# Minibinder mutations against TsaE

The target is the tRNA threonylcarbamoyladenosine biosynthesis protein TsaE from Hydrogenophilus.

Target sequence: MNTDASFTTTAHLENEAETGAFARRVAPCFVATRGIVTLTGPLGAGKTTFVRALLNALGHHGPVKSPTYTLVEPYPDLAVPVYHFDYYRFADPEEFRWGGFDEYFQPENLCLVEWPEKAHPYLPSPDWQVRIAIEATGSRLLTLGACSTAAKRQWPALG

Starting 77-residue minibinder: PPPDLSPAERERRRAEARLAVHEHIERYVERQIRKFEGRPLTERQREILDRLRALFAAYRREIEALRAELAAADRER

The predicted pose of the binder on its target:
């Protein structure tokens, strides 16, 4: 994780409503940046819950499930084109190259990538990193980092 | 912001986008599979081919389901 302490923040999330509030707060910055948002954390940490909340904040109404089997799910009717990826089932990182996924990582798209480590090193460097940890109490600790110059430019608006 | 669409219209647009994405990936995966035709394969290459074939089959099934969904929606209009 390439993080700069000046461009990192942490949120304690007790429930899904708090996840939703955080997603609404960051959504404008993600839209203004576009590019790649990676989501890391153990199975069950809430990565897909965060993605659902973010998509809802961007205007998506309906079910959201992670595309663990088909690997990509498009959301074409939002403020920007959004693609949701889940690489949990990769056995070999080169599967990233075999599926032609790099065509979706264009500057005008917002790409939300679960299990990005499964595609290392072929996945491009992210603009934003989200890490979700499960605390001993069962609540979540979400760490957000701005990684690219474009993302860091948006950091003051997060504010 | 995008236009105000009914829930049915939103679902149709999403199904069309999913179909287009799946068709694109299916063609790309098929091209990768063809690179293995007509030659002896190492064990690693065979593993790659098996996974590509599984992925191709998964996309084929999803494409068929999406086409059926869109055809049914057209008949109800």
């Amino acid at each position: 994780m390439n993080t700069d302490a000046s461009f990192t923040t942490t949120a304690h999330l007790e429930n899904e409503a708090e996840t939703g509030a955080f997603a609404r707060r960051v959504a404008p910055c993600f839209v203004a940046t576009r590019g790649i948002v990676t989501l890391t954390g153990p199975l069950g940490a809430g990565k897909t819950t965060f993605v659902r909340a973010l998509l809802n904040a961007l205007g998506h109404h309906g079910p959201v499930k992670s595309p663990t089997y088909t690997l990509v799910e498009p959301y074409p009717d939002l403020a920007v084109p959004v693609y949701h990826f889940d690489y949990y089932r990769f056995a070999d990182p080169e599967e990233f190259r075999w599926g032609g996924f790099d065509e979706y990582f264009q500057p005008e798209n917002l790409c939300l990538v679960e299990w990005p480590e499964k595609a290392h090193p072929y996945l491009p460097s992210p603009d934003w990193q989200v890490r979700i940890a499960i605390e001993a109490t069962g609540s979540r600790l979400l760490t957000l980092g701005a990684c690219s110059t474009a993302a860091k430019r948006q950091w003051p608006a997060l504010g | 912001p995008p236009p105000d669409l009914s829930p049915a219209e939103r679902e149709r647009r999403r199904a069309e986008a999913r179909l287009a994405v799946h068709e694109h990936i299916e063609r790309y995966v098929e091209r990768q599979i063809r690179k293995f035709e007509g030659r002896p394969l190492t064990e690693r290459q065979r593993e790659i081919l098996d996974r590509l074939r599984a992925l191709f089959a998964a996309y084929r099934r999803e494409i068929e389901a999406l086409r059926a969904e869109l055809a049914a929606a057209d008949r109800e209009r």

All structures and effects on binding described here came from computation, not experiment.

## Helix 1 and the target's P74 and P76

The first mutant, V21A with R51Q, was predicted to be a far worse binder than the starting design. Binder V21, in helix 1, had rested on the target's P74 and Y104, while binder R51, in helix 2, had formed a salt bridge with target E95 and a hydrogen bond to the backbone of target R89. Alanine offers less nonpolar surface and glutamine has no charge, but the mutant had no reliable pose to show which mattered.

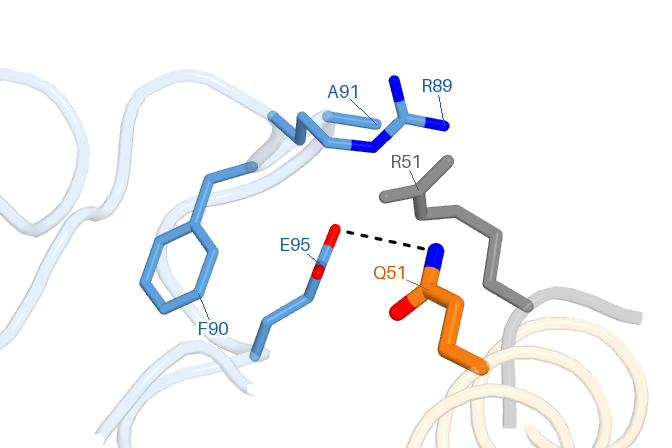
R51Q near target R89, A91 and E95, with the old side chain gray, the new one orange and target residues blue. Here and below, any dashes link polar atoms that lie close in one sampled model; some don't hold up in repeat predictions, and the text doesn't count them.

A17V with H24F was classed as strongly affinity-lowering in the prediction, and its placement was also uncertain. Binder A17 had sat against the target's P74 and P76, where a branched side chain may not fit. Phenylalanine could not reproduce the hydrogen bond from binder H24 to target E103.

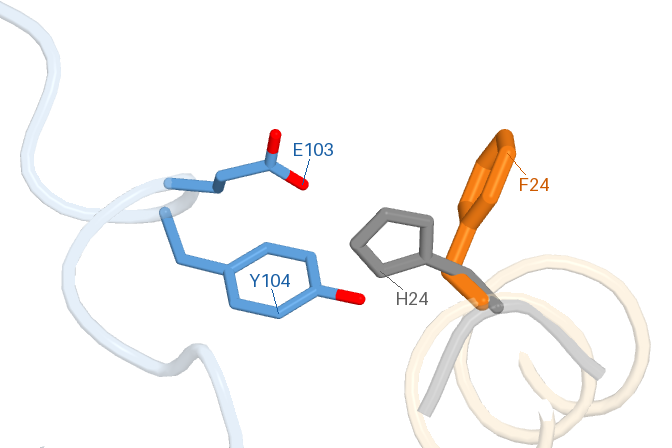
H24F, laid onto the earlier design's pose, beside target E103 and Y104.

For the binder carrying R10L, V21L and L52I, predicted association was disfavored relative to the running best. No dependable complex emerged. R10L removed the charge that had paired with target D77, while the other mutations reshaped side chains that had touched target P74 and Y104 (V21) and target W98 (L52).

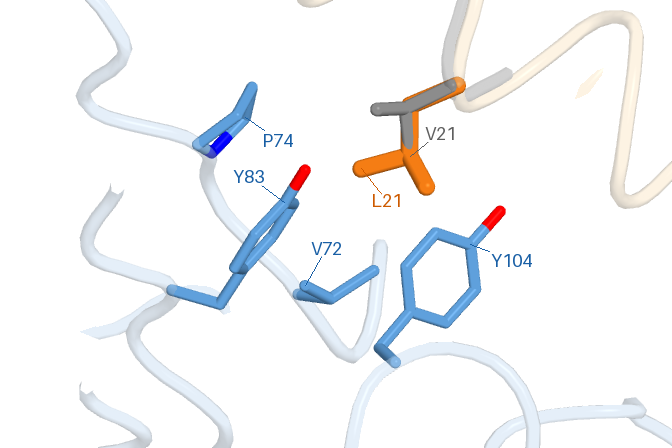
V21L with target V72, P74, Y83 and Y104.

Binding was modelled next for R10K with A17I, and the result was a large loss, again without a settled pose. Lysine kept the positive charge that had suited target D77, so suspicion fell more on isoleucine, which, like valine, may have crowded the target's prolines.

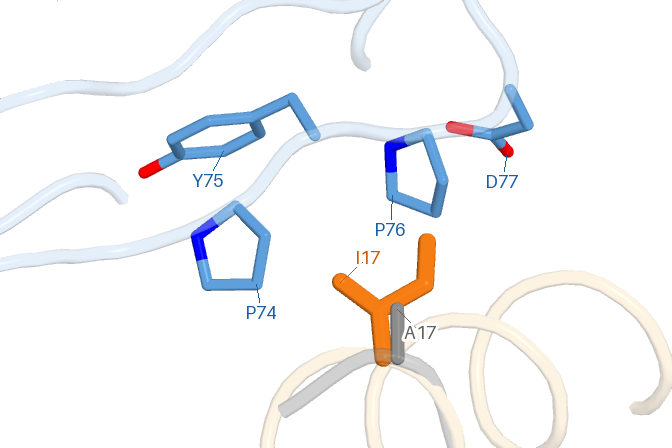
A17I, laid onto the earlier design's pose, near target P74, P76 and D77.

R10Q, R14F and R51F together gave essentially no change in predicted binding. The salt bridges from these positions to target D77, E73 and E95 disappeared. However, binder F14 still lay against target H60 and Y75, binder F51 covered target L71, E95, W98 and G99, and binder R44 gained a salt bridge with target E94. These contacts may have offset the lost charge pairs.

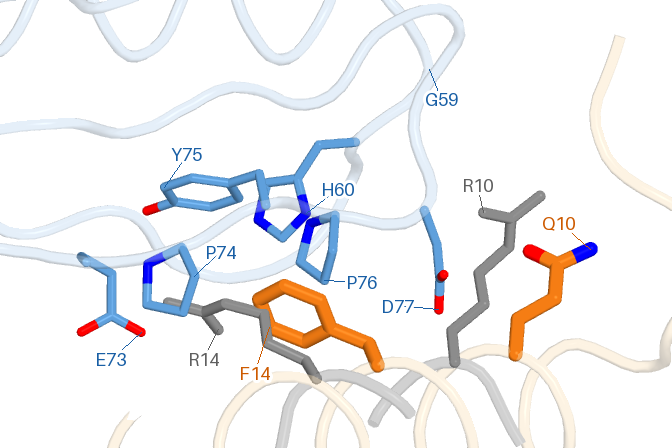
R14F and R10Q with target H60, E73, Y75 and D77.

A17D with Y28H was predicted to lower affinity. Binder D17 only grazed target P76, a poor partner for a charge. Binder H28 gave up tyrosine's contact with target W98 but hydrogen-bonded to target E103 and the backbone of G99 and G100. The pose shifted, and binder R18 no longer lay against target E73 and P74. New hydrogen bonds did not guarantee a better interface.

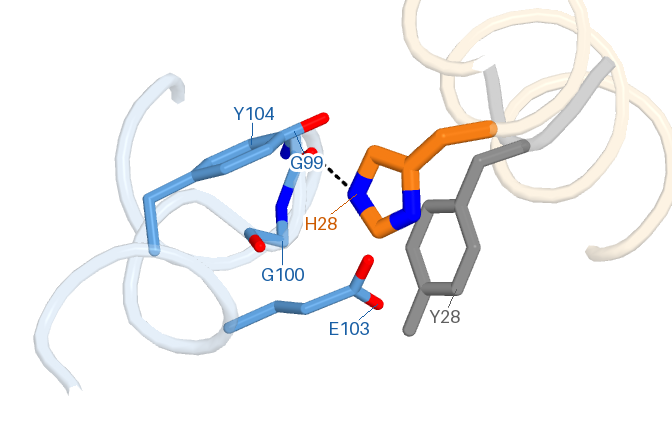
Y28H, with the old binder laid onto the new pose, near target G99, G100 and E103.

## Around the target's W98 and E103

With I48R, L52M and A58G, modelled association was favored over the running best, and all three mutations were carried forward. Binder R48 kept isoleucine's contact with target W98, reached target E94 and formed a salt bridge with target D92. Arginine plausibly suited this spot because its long stem can lie on a ring while its tip meets an acid. Binder M52 stayed on target W98, and G58 lost alanine's contact with target Y69. In helix 1, binder I25 picked up target F101. No single mutation could be given the credit.

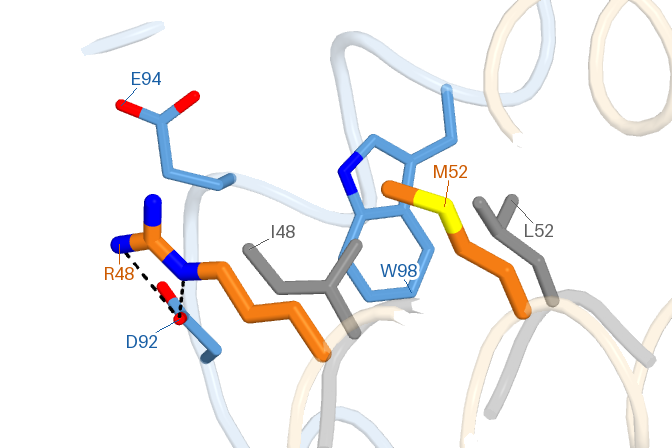
I48R and L52M with target D92, E94 and W98.

For H24W, R44Y and R61K, the computed result was a large loss against the new running best, with no trustworthy pose. Binder H24 had hydrogen-bonded to target E103 and the G100 backbone, an arrangement that bulky tryptophan might disrupt. R44Y removed a charge that had paired with target D92, whereas binder R61 had made no consistent contact.

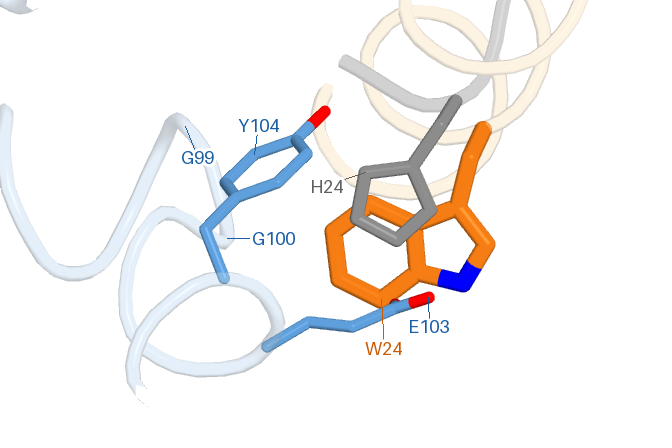
H24W near target G100, E103 and Y104.

H24R with L55Y made a much worse predicted binder, which could not be placed with confidence. Arginine could in principle pair with target E103, as histidine had done by hydrogen bonding. Binder L55, in helix 2, had rested on target L71, where tyrosine might be too large.

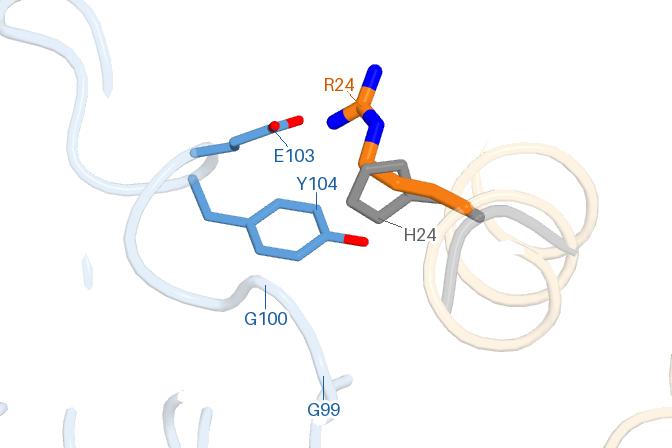
H24R near target G100, E103 and Y104.

## The target's E73 and D77, and contacts along both helices

R14D, H22M and Q32E were computed to be affinity-lowering. Binder R14 had formed a salt bridge with target E73 and lain against target H60, Y75 and P76. Aspartate lost these contacts and put a negative charge near target D77. Binder M22 and E32 kept the existing contacts with target T70 and W98, respectively, making position 14 the likeliest cause.

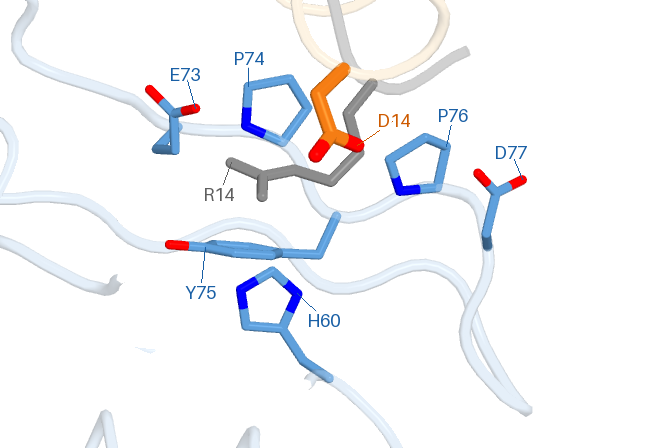
R14D with target H60, E73, Y75 and D77.

For the binder carrying M52L and L55A, predicted association was strongly disfavored, and no clear pose was found. M52L merely restored the leucine that had touched target W98 in the starting design. That pointed toward L55A, whose methyl group was probably too short to cover target L71.

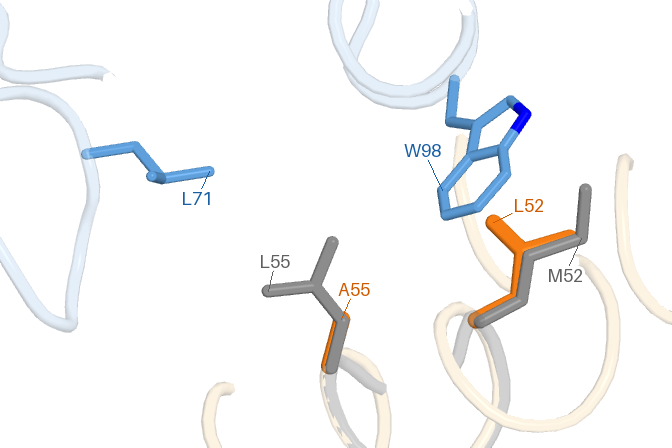
M52L and L55A, laid onto the earlier design's pose, with target L71 and W98.

Modelled binding for R14S with G58V showed a loss relative to the running best. Binder S14 only brushed target E73, and V58 scarcely reached target Y69. Binder V21 also lost target V72. Since phenylalanine had been tolerated at position 14 in another combination, covering target H60 and Y75 may have mattered more than carrying a charge.

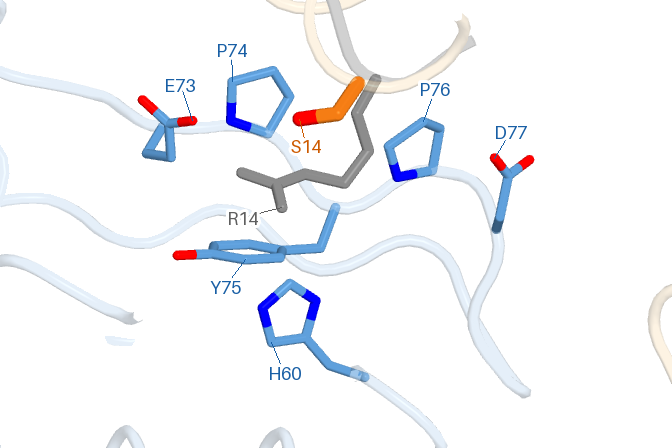
R14S with target H60, E73, Y75 and P76.

A17M, R18L and H24N gave a worse predicted binder. Binder M17 still touched target P74 and P76. Binder L18 lay on target E73 and P74 but could not keep arginine's salt bridge with E73. Binder N24 hydrogen-bonded to target E103 and Y104, while losing histidine's packing and its bond to the target's G100 backbone. Any of these changes could have contributed.

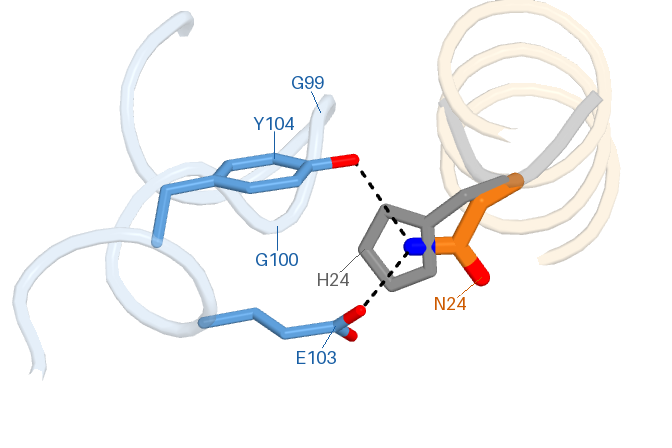
H24N near target G100, E103 and Y104.

The mutant with R14K, R48W and L55W was predicted to lose affinity, and it adopted a different pose. Binder K14 held none of arginine's contacts despite its charge. Binder W48 traded the salt bridge with target D92 for contact with target E95, W98 and G99, and binder W55 touched target T70 and L71. The large rings may have forced the rearrangement.

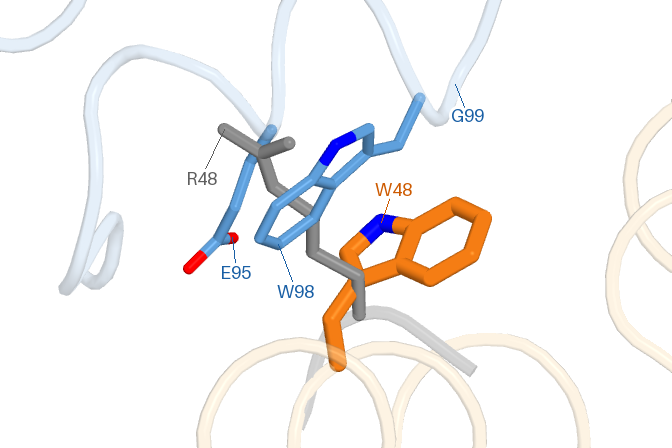
R48W, with the old binder laid onto the new pose, near target E95, W98 and G99.

## Helix 1 from the target's D77 to E103

With H24R and V29L, computed association was favored over the running best, and both mutations were kept. Binder R24 replaced histidine's hydrogen bonds with a salt bridge to target E103 and a hydrogen bond to target Y104. Binder L29 stayed against target W98, though without the backbone hydrogen bond seen with valine. H24R had earlier accompanied L55Y in a large predicted loss, which now looked more attributable to the tyrosine.

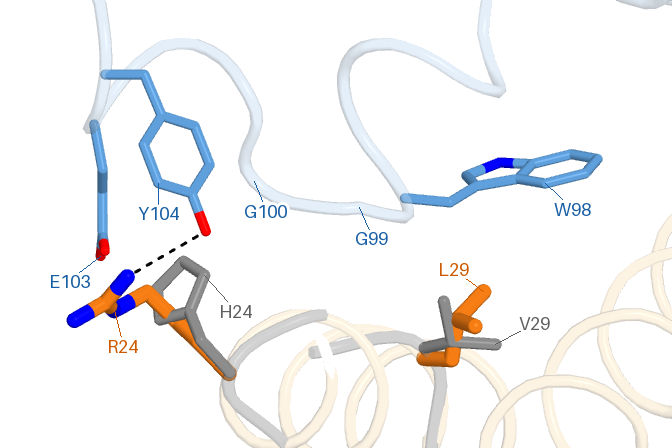
H24R and V29L with target W98, E103 and Y104.

Binding predicted for R10V with V21R fell far below the running best, and the pose was unresolved. Binder R10 had by then only skimmed target H61 and D77, so it had little to lose. V21R put a long, charged side chain where valine had met target P74 and Y104. Alanine, leucine and arginine had now all appeared here in mutants lacking a reliable pose, suggesting a close fit for valine.

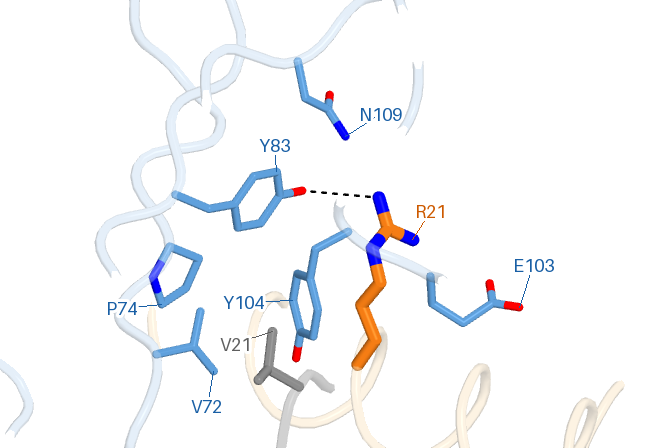
V21R with target V72, P74, Y83 and Y104.

I25Y with Y28D produced a far worse predicted binder. Binder Y25 kept isoleucine's contact with target F101 and added target L71 and G99. Binder Y28 had covered target G99 and G100 and hydrogen-bonded to target E103, whereas D28 made only glancing contacts. A short, acidic side chain probably suited this acidic neighborhood poorly.

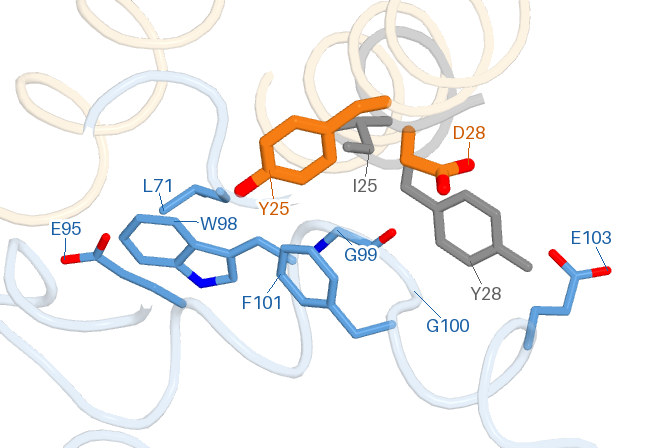
I25Y and Y28D with target L71, G99, F101 and E103.

L29E with R51N was classed as sharply affinity-lowering in the model, with no convincing pose. L29E put a charge where leucine had met target W98. Binder R51 had lain along target E95 and W98 and formed a salt bridge with E95. Asparagine, like glutamine earlier, offered neither arginine's charge nor phenylalanine's broad surface.

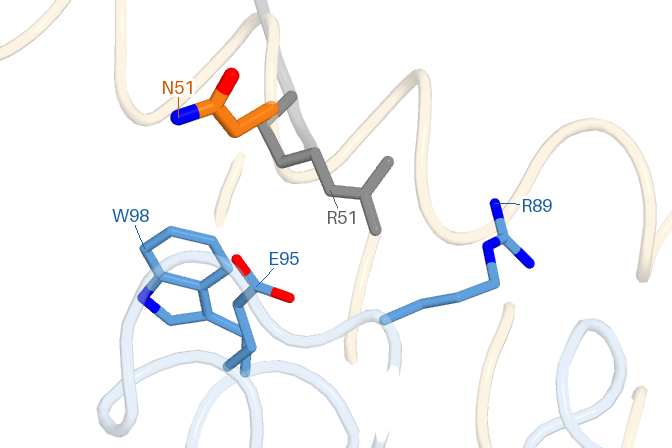
R51N near target R89, E95 and W98.

For the binder carrying R10Y and Y28K, predicted association was favored over the running best, and both mutations were retained. Where arginine had made only fleeting contact, binder Y10 settled against target H60, D77 and L78 and hydrogen-bonded to H60. Binder K28 still covered target G99 and G100 and replaced tyrosine's hydrogen bond to target E103 with a salt bridge. Either mutation, or both, could have driven the gain.

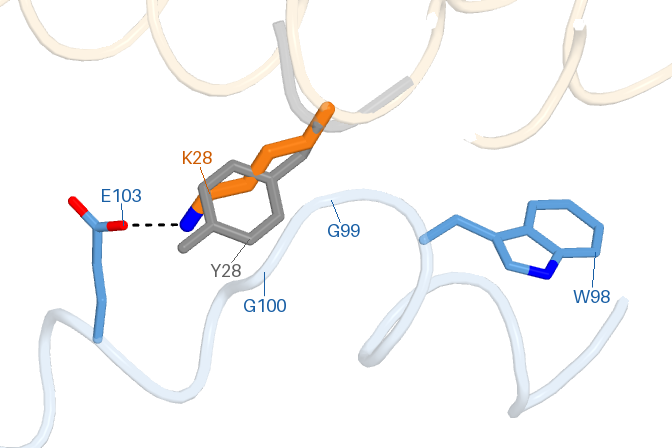
Y28K with target W98, G99, G100 and E103.

## The interface as a whole

The best design carried R10Y, H24R, Y28K, V29L, I48R, L52M and A58G. It had a confidently modelled interface and was predicted to bind far better than the start.

Its sequence: PPPDLSPAEYERRRAEARLAVHERIERKLERQIRKFEGRPLTERQRERLDRMRALFAGYRREIEALRAELAAADRER

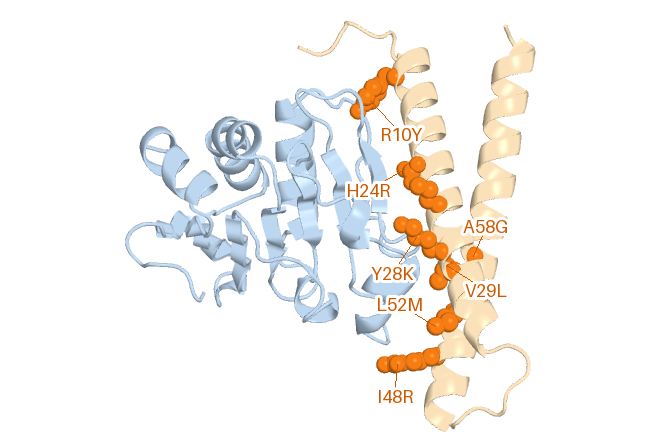
The whole final complex, with the target pale blue, the binder pale orange and side chains that differ from the start as orange spheres.

Because mutations were always made together, the preferences at individual positions remain inferences. The predictions favor compact, nonpolar binder residues against the target's P74, P76, Y104 and F101, supplied by A17, V21 and I25. They also favor surrounding target W98 with aliphatic side chains, supplied by binder L29, M52 and L55.

Near the target's acids, the predictions favor long, positive side chains: binder R14 and R18 for target E73, R24 and K28 for target E103, R48 for target D92, and R51 for target E95. Phenylalanine appeared tolerable at binder positions 14 and 51, and tyrosine at position 10 suited target H60, D77 and L78.

They argue against enlarging binder A17, resizing V21 or L55, placing large rings at position 24, using small polar residues at 14 or 51, and introducing acids at 14, 17, 28 or 29.